# An antibody Fv against TsaE

The binder covers an acidic helical stretch of the tRNA threonylcarbamoyladenosine biosynthesis protein TsaE, along with neighbouring strands and loops. All structures and binding effects here are computational judgments from a model of the interface, not measurements.

Target: MEIRFMLDGIQEAARQFWQAGDGAKVFAFHGAMGAGKTTFIHALCAVKGVTSTVGSPTFSIINEYVWPGGSMFHIDLYRLKGEEEAIQAGVEDCLYSGNICLVEWPERAEGIFPDGTVPVFISAIDPQTRVLRIGDK

Starting design: VH: EVKLVESGGGLVQPGGSLTLSCATSGFTNEYERDYWVRQTPEKRLEWVAYIRQYRGRKYYSDAVKGRFTISRDNAKNTLFLQMSRLKSEDTAVYYCARFENNLLTYWGQGTSVTVSS VL: DVVMTQTPLSLPVSLGDQASISCRSSQSPQGPLSFNAVHWYLQKPGQSPKLLIYKVSNRYSGVPDRFSGSGSGTDFTLKISRVEAEDLGVYFCSQRQQVPSLTFGGGTKLEIK

Co-folded model of the target and the binder:
């Protein structure tokens, strides 16, 4: 499934995402640096009713947010050297918690992801437009 | 309902080998995370080995690394601990234990291993 | 290298007494608190350990309300308001700060005076 959006349409794109991903808990976000993964994840949290920002220091590996459905985890694996470091940081426990997990840079720890993880691909068509592909193979 | 049953314990000489089994049944999801945990004669509890069933990631405590191997036969829902180069310090009751919601909730009854010098 | 220190190692009581067991971790929890929390187990004579209290203060299913847990940082406490005969056994605290490393306290034996 594909979703195309510009920055001013990001909230509607986030609503469409949640409709398409209904029932899944773990989402692995693929995309180059600057493709808009963090910005889109922030929009996803906002649509679910999270009021806190993802604006804590960017070197944080796991950020926990509260929403009406419980907890959500925003996980950024960029700085990790592999699966072992991710496990020691508590990432595996997040992924198996039954809470929504939005994971950036999943290739840093590919083996850690549970069955049923939904891959999400984000890319820029031009400076203002993003394409989101939900699910793969 | 849910069950874990260990077997394969016994008396073994130092340097010997032994394989423990843990049969699991009644679980809705067999793709969880499992431990072997041992209880020494002094009653101390120590983790031994860990396996994440999905994609087979395995870990070992420093005390057993290189000597023990954790594995699973998914067709039989059976967890194994292959122990080699056994030492007197490996004498313990060995439990298999399974997570539920990040809690080590389910424990078997244990199987006794005695390494007699 | 996380060390969990339990005190006392032996706790003789009369039935109906209040009991208090302490557990100290050598390190504060790292990462999300929901995973690095302290849990308590009871091992009755001849049985395997059974989960009693999870995430510091939550009673597991079927655990009587005379059991309560508290604590934060590195210091945690299990209390039994009125000890009954079925409560006798060995109590362990545990913490898993770094998966897969699972650490248990040395145990506290609750026994009749």
């Amino acid at each position: 499934m594909e979703i195309r959006f510009m920055l001013d349409g990001i909230q509607e794109a986030a609503r469409q995402f949640w409709q398409a991903g209904d029932g899944a808990k773990v989402f692995a976000f693929h995309g180059a640096m600057g493709a808009g993964k963090t910005t889109f994840i922030h929009a996803l949290c906002a649509v679910k009713g999270v009021t806190s920002t993802v604006g804590s220091p960017t070197f944080s590996i796991i950020n926990e947010y509260v929403w009406p459905g419980g907890s959500m985890f925003h996980i950024d694996l960029y700085r990790l050297k592999g699966e072992e470091e991710a496990i020691q940081a508590g990432v595996e426990d997040c992924l198996y918690s039954g809470n929504i997990c939005l994971v950036e840079w999943p290739e840093r720890a590919e083996g850690i992801f549970p069955d049923g993880t939904v891959p999400v691909f984000i890319s820029a068509i031009d400076p203002q437009t993003r394409v989101l592909r939900i699910g793969d193979k | 309902e849910v069950k874990l049953v260990e077997s394969g314990g016994g008396l073994v000489q130092p340097g010997g080998s032994l394989t423990l089994s843990c049969a699991t049944s009644g679980f809705t999801n067999e793709y969880e995370r499992d431990y072997w945990v041992r209880q020494t004669p002094e009653k101390r509890l120590e983790w031994v080995a860990y396996i994440r069933q999905y994609r087979g990631r395995k870990y070992y405590s420093d005390a057993v690394k290189g000597r023990f191997t954790i594995s699973r036969d998914n067709a039989k829902n059976t967890l194994f601990l292959q122990m080699s180069r056994l030492k007197s310090e490996d004498t313990a009751v060995y439990y298999c234990a399974r997570f539920e919601n990040n809690l080590l909730t389910y424990w078997g009854q244990g199987t006794s291993v005695t390494v007699s010098s | 290298d996380v060390v969990m220190t339990q005190t006392p190692l032996s706790l003789p009581v009369s039935l109906g007494d209040q009991a208090s067991i302490s557990c100290r971790s050598s390190q504060s929890p790292q990462g999300p608190l929901s995973f690095n929390a302290v849990h308590w187990y009871l091992q009755k004579p001849g049985q395997s350990p059974k989960l009693l209290i999870y995430k510091v203060s939550n009673r597991y299913s079927g655990v009587p309300d005379r059991f309560s847990g508290s604590g934060s940082g590195t210091d945690f406490t299990l209390k039994i308001s009125r000890v009954e005969a079925e409560d006798l056994g060995v109590y362990f605290c545990s913490q898993r700060q770094q998966v897969p490393s699972l650490t248990f306290g040395g145990g506290t034996k609750l026994e009749i005076k």

Numbering is sequential along each chain. Each mutant is compared with the reference, the best design so far.

## Light-chain proline in place of Gln30, asparagine in place of Gln98

Neither glutamine, in CDR-L1 and CDR-L3 respectively, touches the target steadily. What does replacing them do?

The mutant is predicted to bind more tightly and becomes the reference. Asn98 hydrogen-bonds to the backbone of target Gln88 and rests against Gly90, while Pro30 makes no steady contact. Heavy-chain Arg57 and Tyr59 also reach target Glu84. The shorter amide may fit better, but neither swap is tested alone.

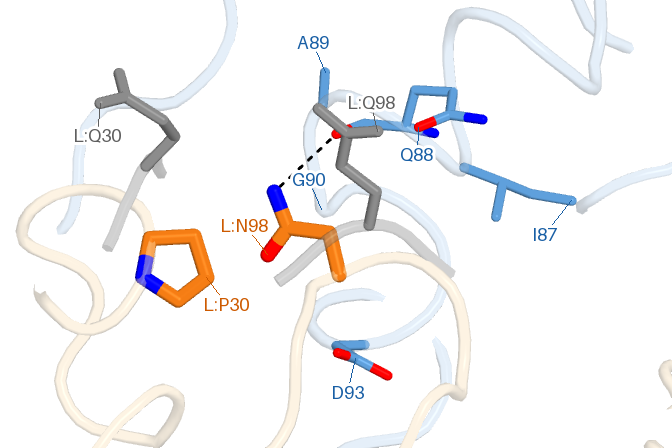
Light-chain Asn98 and Pro30, with target Gln88 and Gly90; old side chains are gray, new ones orange and target residues blue. Each close-up shows one of several predicted models, with close polar atoms joined by dashes; the text counts only contacts that most of the models share.

## Heavy-chain leucine in place of Arg33

This CDR-H1 arginine forms a salt bridge with target Asp93, lies against Tyr96 and hydrogen-bonds to its backbone. How does leucine compare?

Predicted binding is far weaker. Leucine makes no steady contact, the binder shifts, and heavy-chain Tyr50 loses target Glu92. Arginine's charge and hydrogen bonding probably anchor the loop.

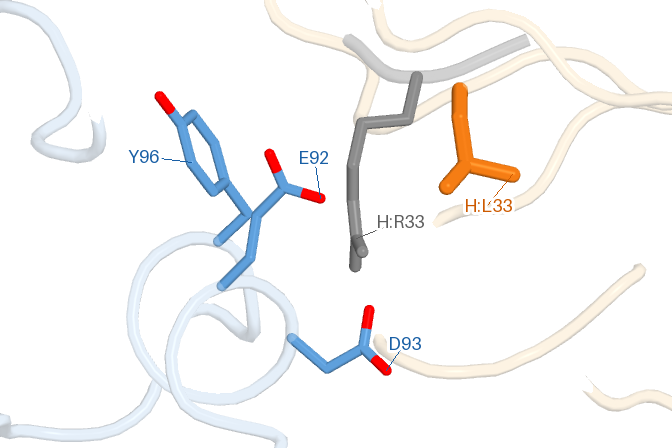
Heavy-chain leucine in place of Arg33, with target Glu92, Asp93 and Tyr96.

## Heavy-chain leucine in place of Tyr50, tyrosine in place of Phe99; light-chain valine in place of Ser34

Tyr50 hydrogen-bonds to target Glu92 and Ser34 to target Glu64, while Phe99 grazes target Asp93. What happens when all three change?

The mutant is predicted to bind far more weakly, with no reliable placement on the target. Losing two hydroxyls that face carboxylates is a plausible cause, though the swaps cannot be separated.

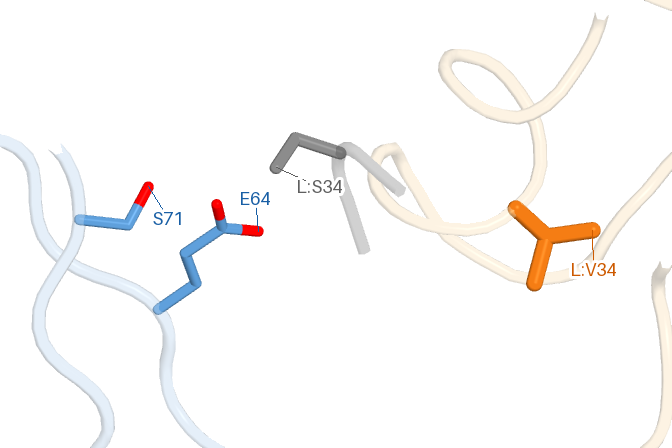
Light-chain valine in place of Ser34, overlaid on the reference pose, with target Glu64 and Ser71.

## Heavy-chain histidine in place of Tyr59; light-chain tyrosine in place of Phe35 and of Arg96

Tyr59 contacts target Glu84 and Ile87. Phe35 sits against target Phe73, Asp93 and Cys94, and Arg96 pairs with that same aspartate. How do the new rings fare?

Far weaker binding is predicted, and the model finds no convincing arrangement. The lost positive charge, a hydroxyl crowding Phe35's site or histidine's shorter reach could each contribute.

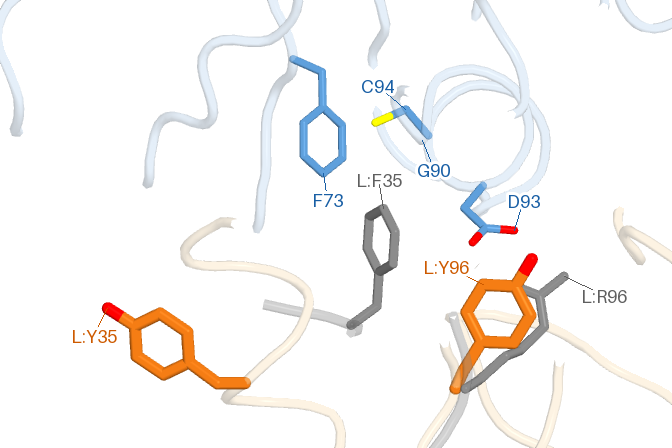
Light-chain Tyr35 and Tyr96, overlaid on the reference pose, with target Phe73, Asp93 and Cys94.

## Heavy-chain leucine in place of Arg33, tyrosine in place of Arg52, serine in place of Tyr54

Arg33 holds target Asp93 and Tyr96. In CDR-H2, Arg52 bridges target Glu83 and Glu92, and Tyr54 covers target Phe113 through Asp115. What is the combined effect?

This mutant is predicted to bind far more weakly. Leu33 has no steady partner, Tyr52 hydrogen-bonds to target Glu92 and Asp93, and Ser54 touches only target Asp115. Leucine was costly alone and could explain much of the loss.

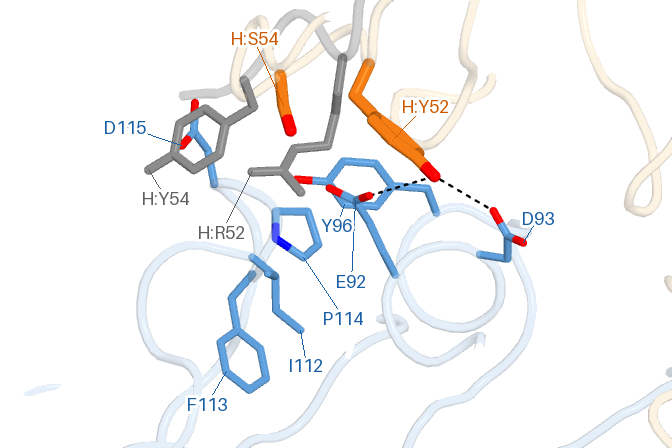
Heavy-chain Tyr52 and Ser54, with target Glu92, Asp93, Tyr96 and Asp115.

## Heavy-chain tryptophan in place of Tyr54, aspartate in place of Arg57, histidine in place of Asn102

Tyr54 lies on the target loop around Pro114, and Arg57 pairs with target Glu83 and Glu84. Asn102, in CDR-H3, hydrogen-bonds to the backbone of target Asp93. Which way does the prediction move?

It moves to far weaker binding, without a dependable pose. Aspartate facing two glutamates should be repelled, although the two bulkier side chains may also matter.

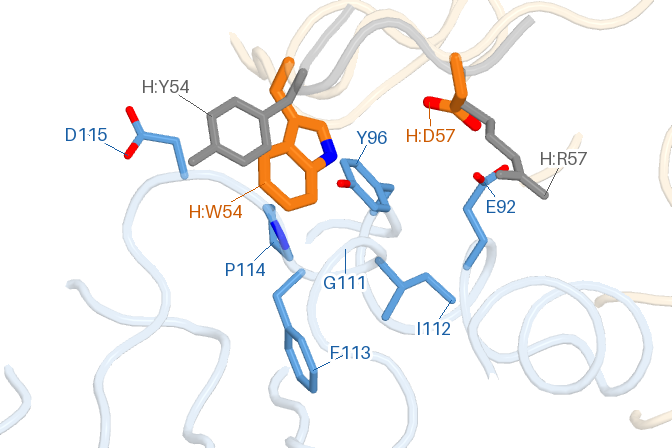
Heavy-chain Trp54 and Asp57, overlaid on the reference pose, with target Glu92, Tyr96 and Pro114.

## Heavy-chain tyrosine in place of Arg52

Besides bridging target Glu83 and Glu92, Arg52 hydrogen-bonds to target Tyr96 and the Gly111 backbone. What does this swap do by itself?

The mutant is predicted to bind more weakly. Tyrosine still touches target Glu92 and Tyr96 and hydrogen-bonds to the glutamate, but both salt bridges vanish. A neutral ring seems only a partial substitute between two acids.

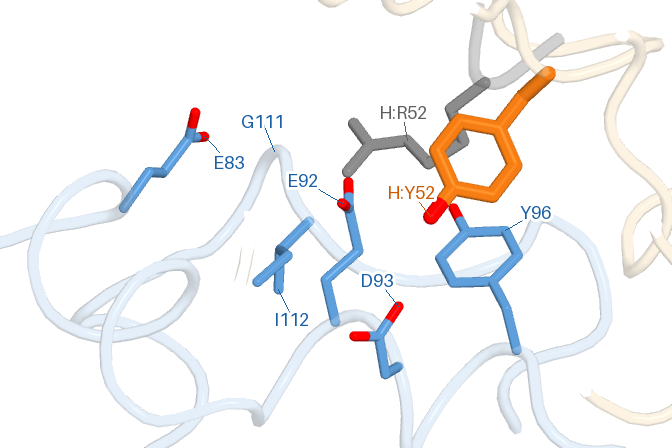
Heavy-chain tyrosine in place of Arg52, with target Glu83, Glu92 and Tyr96.

## Light-chain glycine in place of Ser34 and of Asn36

In CDR-L1, Ser34 hydrogen-bonds to target Glu64 through both backbone and side chain. Asn36 has no steady contact. What follows from trimming both?

Binding is expected to be far weaker, and no trustworthy pose emerges. The serine hydroxyl is gone, and two glycines may loosen the loop.

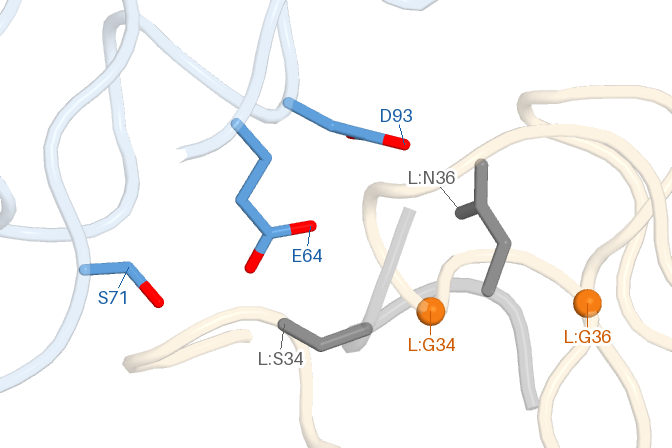
Light-chain Gly34 and Gly36, overlaid on the reference pose, with target Glu64, Ser71 and Asp93.

## Heavy-chain alanine in place of Leu103; light-chain leucine in place of Phe35, glutamine in place of Asn98

Leu103 has no steady target contact. Phe35 meets target Phe73, Asp93 and Cys94, and Asn98 meets target Gln88 and Gly90. How does this set compare?

The mutant is predicted to bind far more weakly, its placement uncertain. Leucine may fill the ring's site poorly, but undoing the earlier asparagine swap or shrinking Leu103 could share the blame.

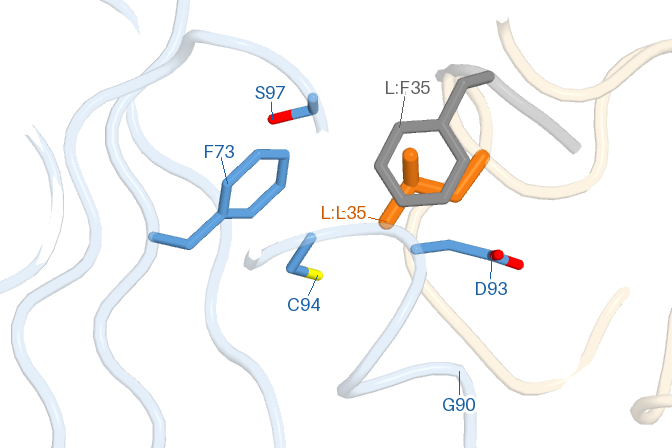
Light-chain leucine in place of Phe35, with target Phe73, Asp93 and Cys94.

## Heavy-chain serine in place of Tyr54

The tyrosine rests on target Phe113, Pro114 and Asp115. What does a much smaller side chain do on its own?

Tighter binding is predicted, making this the reference. Serine hydrogen-bonds to target Tyr96 and the Phe113 backbone. Heavy-chain Glu30 gains target Pro114 and Gly116, and heavy-chain Arg52 gains target Ile112. Removing the ring may let the loops settle closer, a benefit apparently masked when both arginines were swapped alongside it.

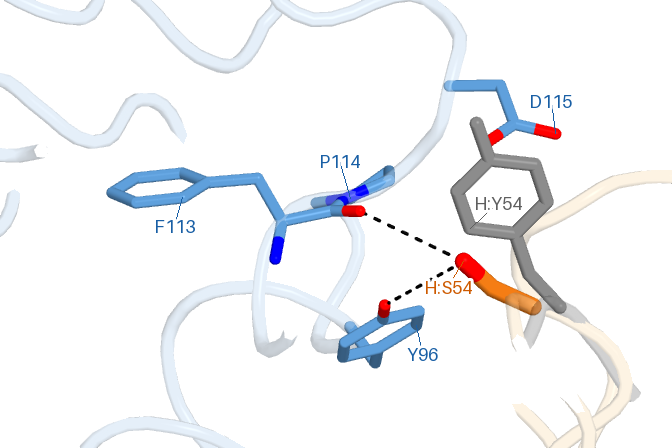
Heavy-chain serine in place of Tyr54, with target Tyr96, Phe113, Pro114 and Asp115.

## Heavy-chain phenylalanine in place of Tyr31, glutamine in place of Asn101; light-chain serine in place of Gly31

Tyr31 lies against target Tyr96 and Pro114, Asn101 brushes target Ser97 and Gly98, and Gly31 has no steady partner. What do these conservative swaps do?

The mutant is predicted to bind more tightly, and all three carry forward. Phe31 keeps the old contacts and adds target Lys25 and Leu95, while Gln101 and Ser31 make little or no contact. A ring without a hydroxyl may suit this largely nonpolar patch, though its share is not isolated.

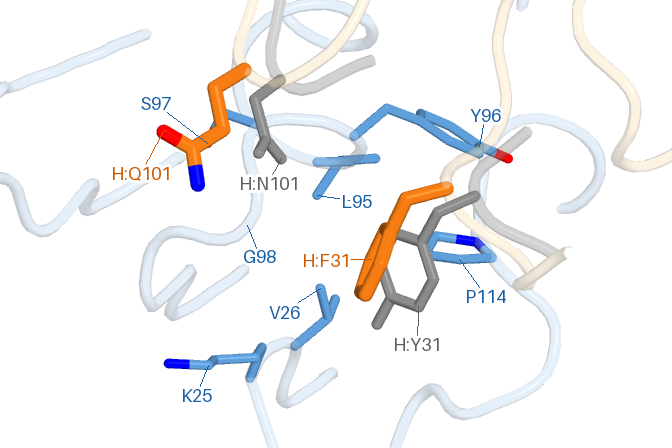
Heavy-chain Phe31 and Gln101, with target Lys25, Leu95, Tyr96, Ser97 and Pro114.

## Light-chain valine in place of Leu33

This CDR-L1 leucine touches target Val54 and Ile62. Does one carbon matter?

Predicted binding becomes far weaker. Valine keeps Ile62 but misses Val54, and heavy-chain Phe31 loses target Leu95. Shorter reach is a likely factor, yet these contacts hardly explain so large a drop.

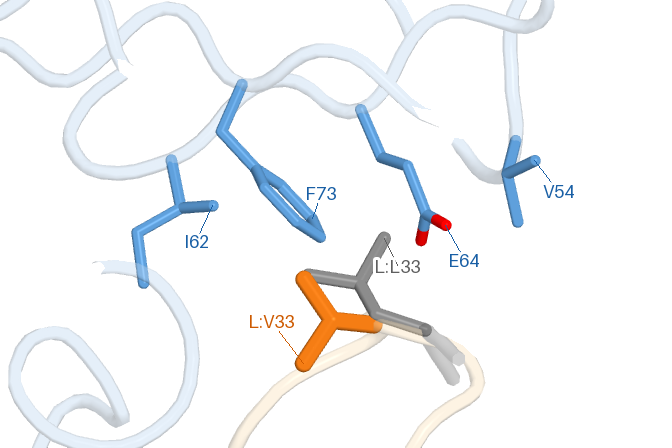
Light-chain valine in place of Leu33, with target Val54, Ile62 and Phe73.

## Heavy-chain lysine in place of Arg55; light-chain valine in place of Leu33

Arg55 only skims target Gly111, Phe113 and Asp115, while Leu33 touches target Val54 and Ile62. How does the pair behave?

This mutant too is predicted to bind far more weakly. Lysine hydrogen-bonds to the backbone of target Phe113, and valine touches target Ile62 and Phe73 but again misses Val54. Valine alone could account for the outcome, leaving lysine's effect unclear.

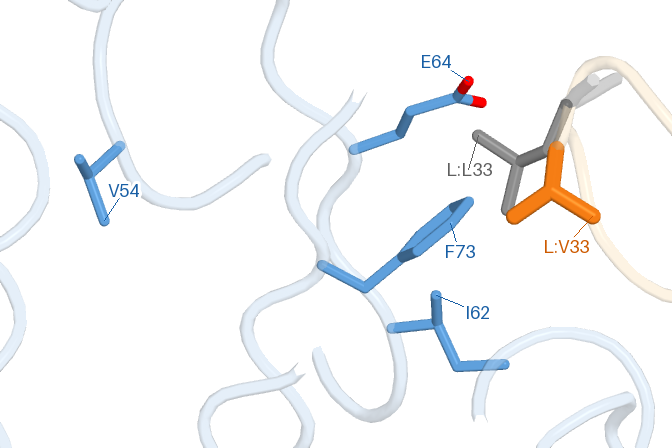
Light-chain valine in place of Leu33, with target Val54, Ile62, Glu64 and Phe73.

## Heavy-chain leucine in place of Phe31, asparagine in place of Gln101; light-chain methionine in place of Arg96

Phe31 spans target Lys25, Leu95, Tyr96 and Pro114. Gln101 grazes target Ser97, and Arg96 pairs with target Asp93. What results?

The prediction is far weaker binding. The binder shifts, Leu31 retains only target Tyr96, Asn101 has no steady contact, and Met96 scarcely reaches target Asp93. Both the lost ring and the lost charge are plausible causes.

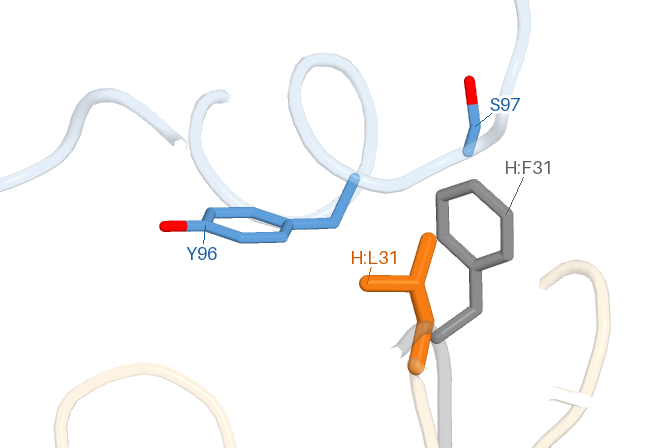
Heavy-chain leucine in place of Phe31, with the old binder overlaid on the new pose, beside target Tyr96 and Ser97.

## Heavy-chain tyrosine in place of Arg33

Arg33 still engages target Asp93 and Tyr96. How does a polar ring compare?

The mutant is predicted to bind more weakly. Tyrosine finds no steady contact, and heavy-chain Tyr50 and Arg52 lose target Glu92 and Glu83 respectively. As with leucine, the missing charge probably unsettles neighbouring contacts.

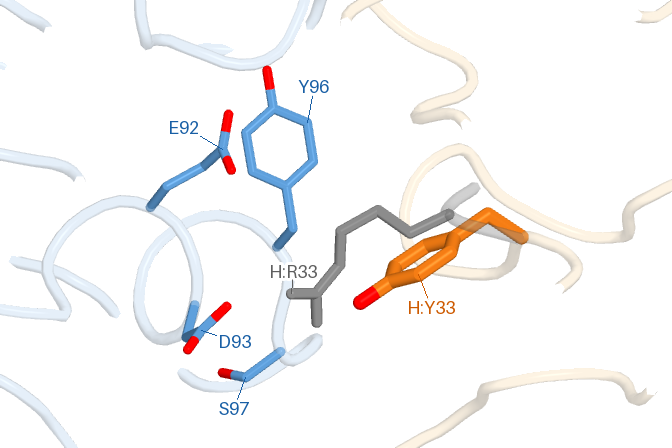
Heavy-chain tyrosine in place of Arg33, with target Glu92, Asp93 and Tyr96.

## What this target wants

The best design carries heavy-chain Phe31, Ser54 and Gln101 with light-chain Pro30, Ser31 and Asn98. It is predicted to bind far more tightly than the starting design, with a confidently modelled interface.

Final design: VH: EVKLVESGGGLVQPGGSLTLSCATSGFTNEFERDYWVRQTPEKRLEWVAYIRQSRGRKYYSDAVKGRFTISRDNAKNTLFLQMSRLKSEDTAVYYCARFEQNLLTYWGQGTSVTVSS VL: DVVMTQTPLSLPVSLGDQASISCRSSQSPPSPLSFNAVHWYLQKPGQSPKLLIYKVSNRYSGVPDRFSGSGSGTDFTLKISRVEAEDLGVYFCSQRQNVPSLTFGGGTKLEIK

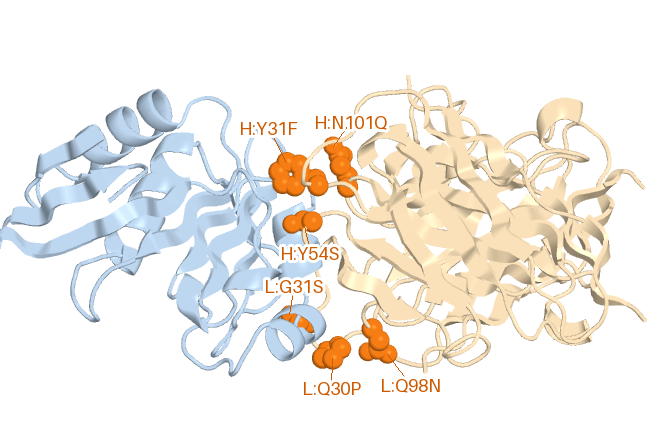
The final complex, with target pale blue, binder pale orange and side chains that differ from the start as orange spheres.

The predictions favor arginines facing the target's acidic helical stretch: heavy-chain Arg33 and light-chain Arg96 at Asp93, heavy-chain Arg52 at Glu83 and Glu92, and heavy-chain Arg57 at Glu83 and Glu84. Single swaps support Arg33 and Arg52; the other two change only in combinations.

Around that core, they favor a small hydrogen-bonding serine at heavy-chain 54 and leucine's reach at light-chain 33. Combined swaps suggest, less firmly, phenylalanine at heavy-chain 31 and light-chain 35, asparagine at light-chain 98, and hydroxyls facing target glutamates at heavy-chain 50 and 59 and light-chain 34. The predictions argue against neutralizing or reversing the arginines' charges, shortening the hydrophobic contacts and introducing glycines into CDR-L1.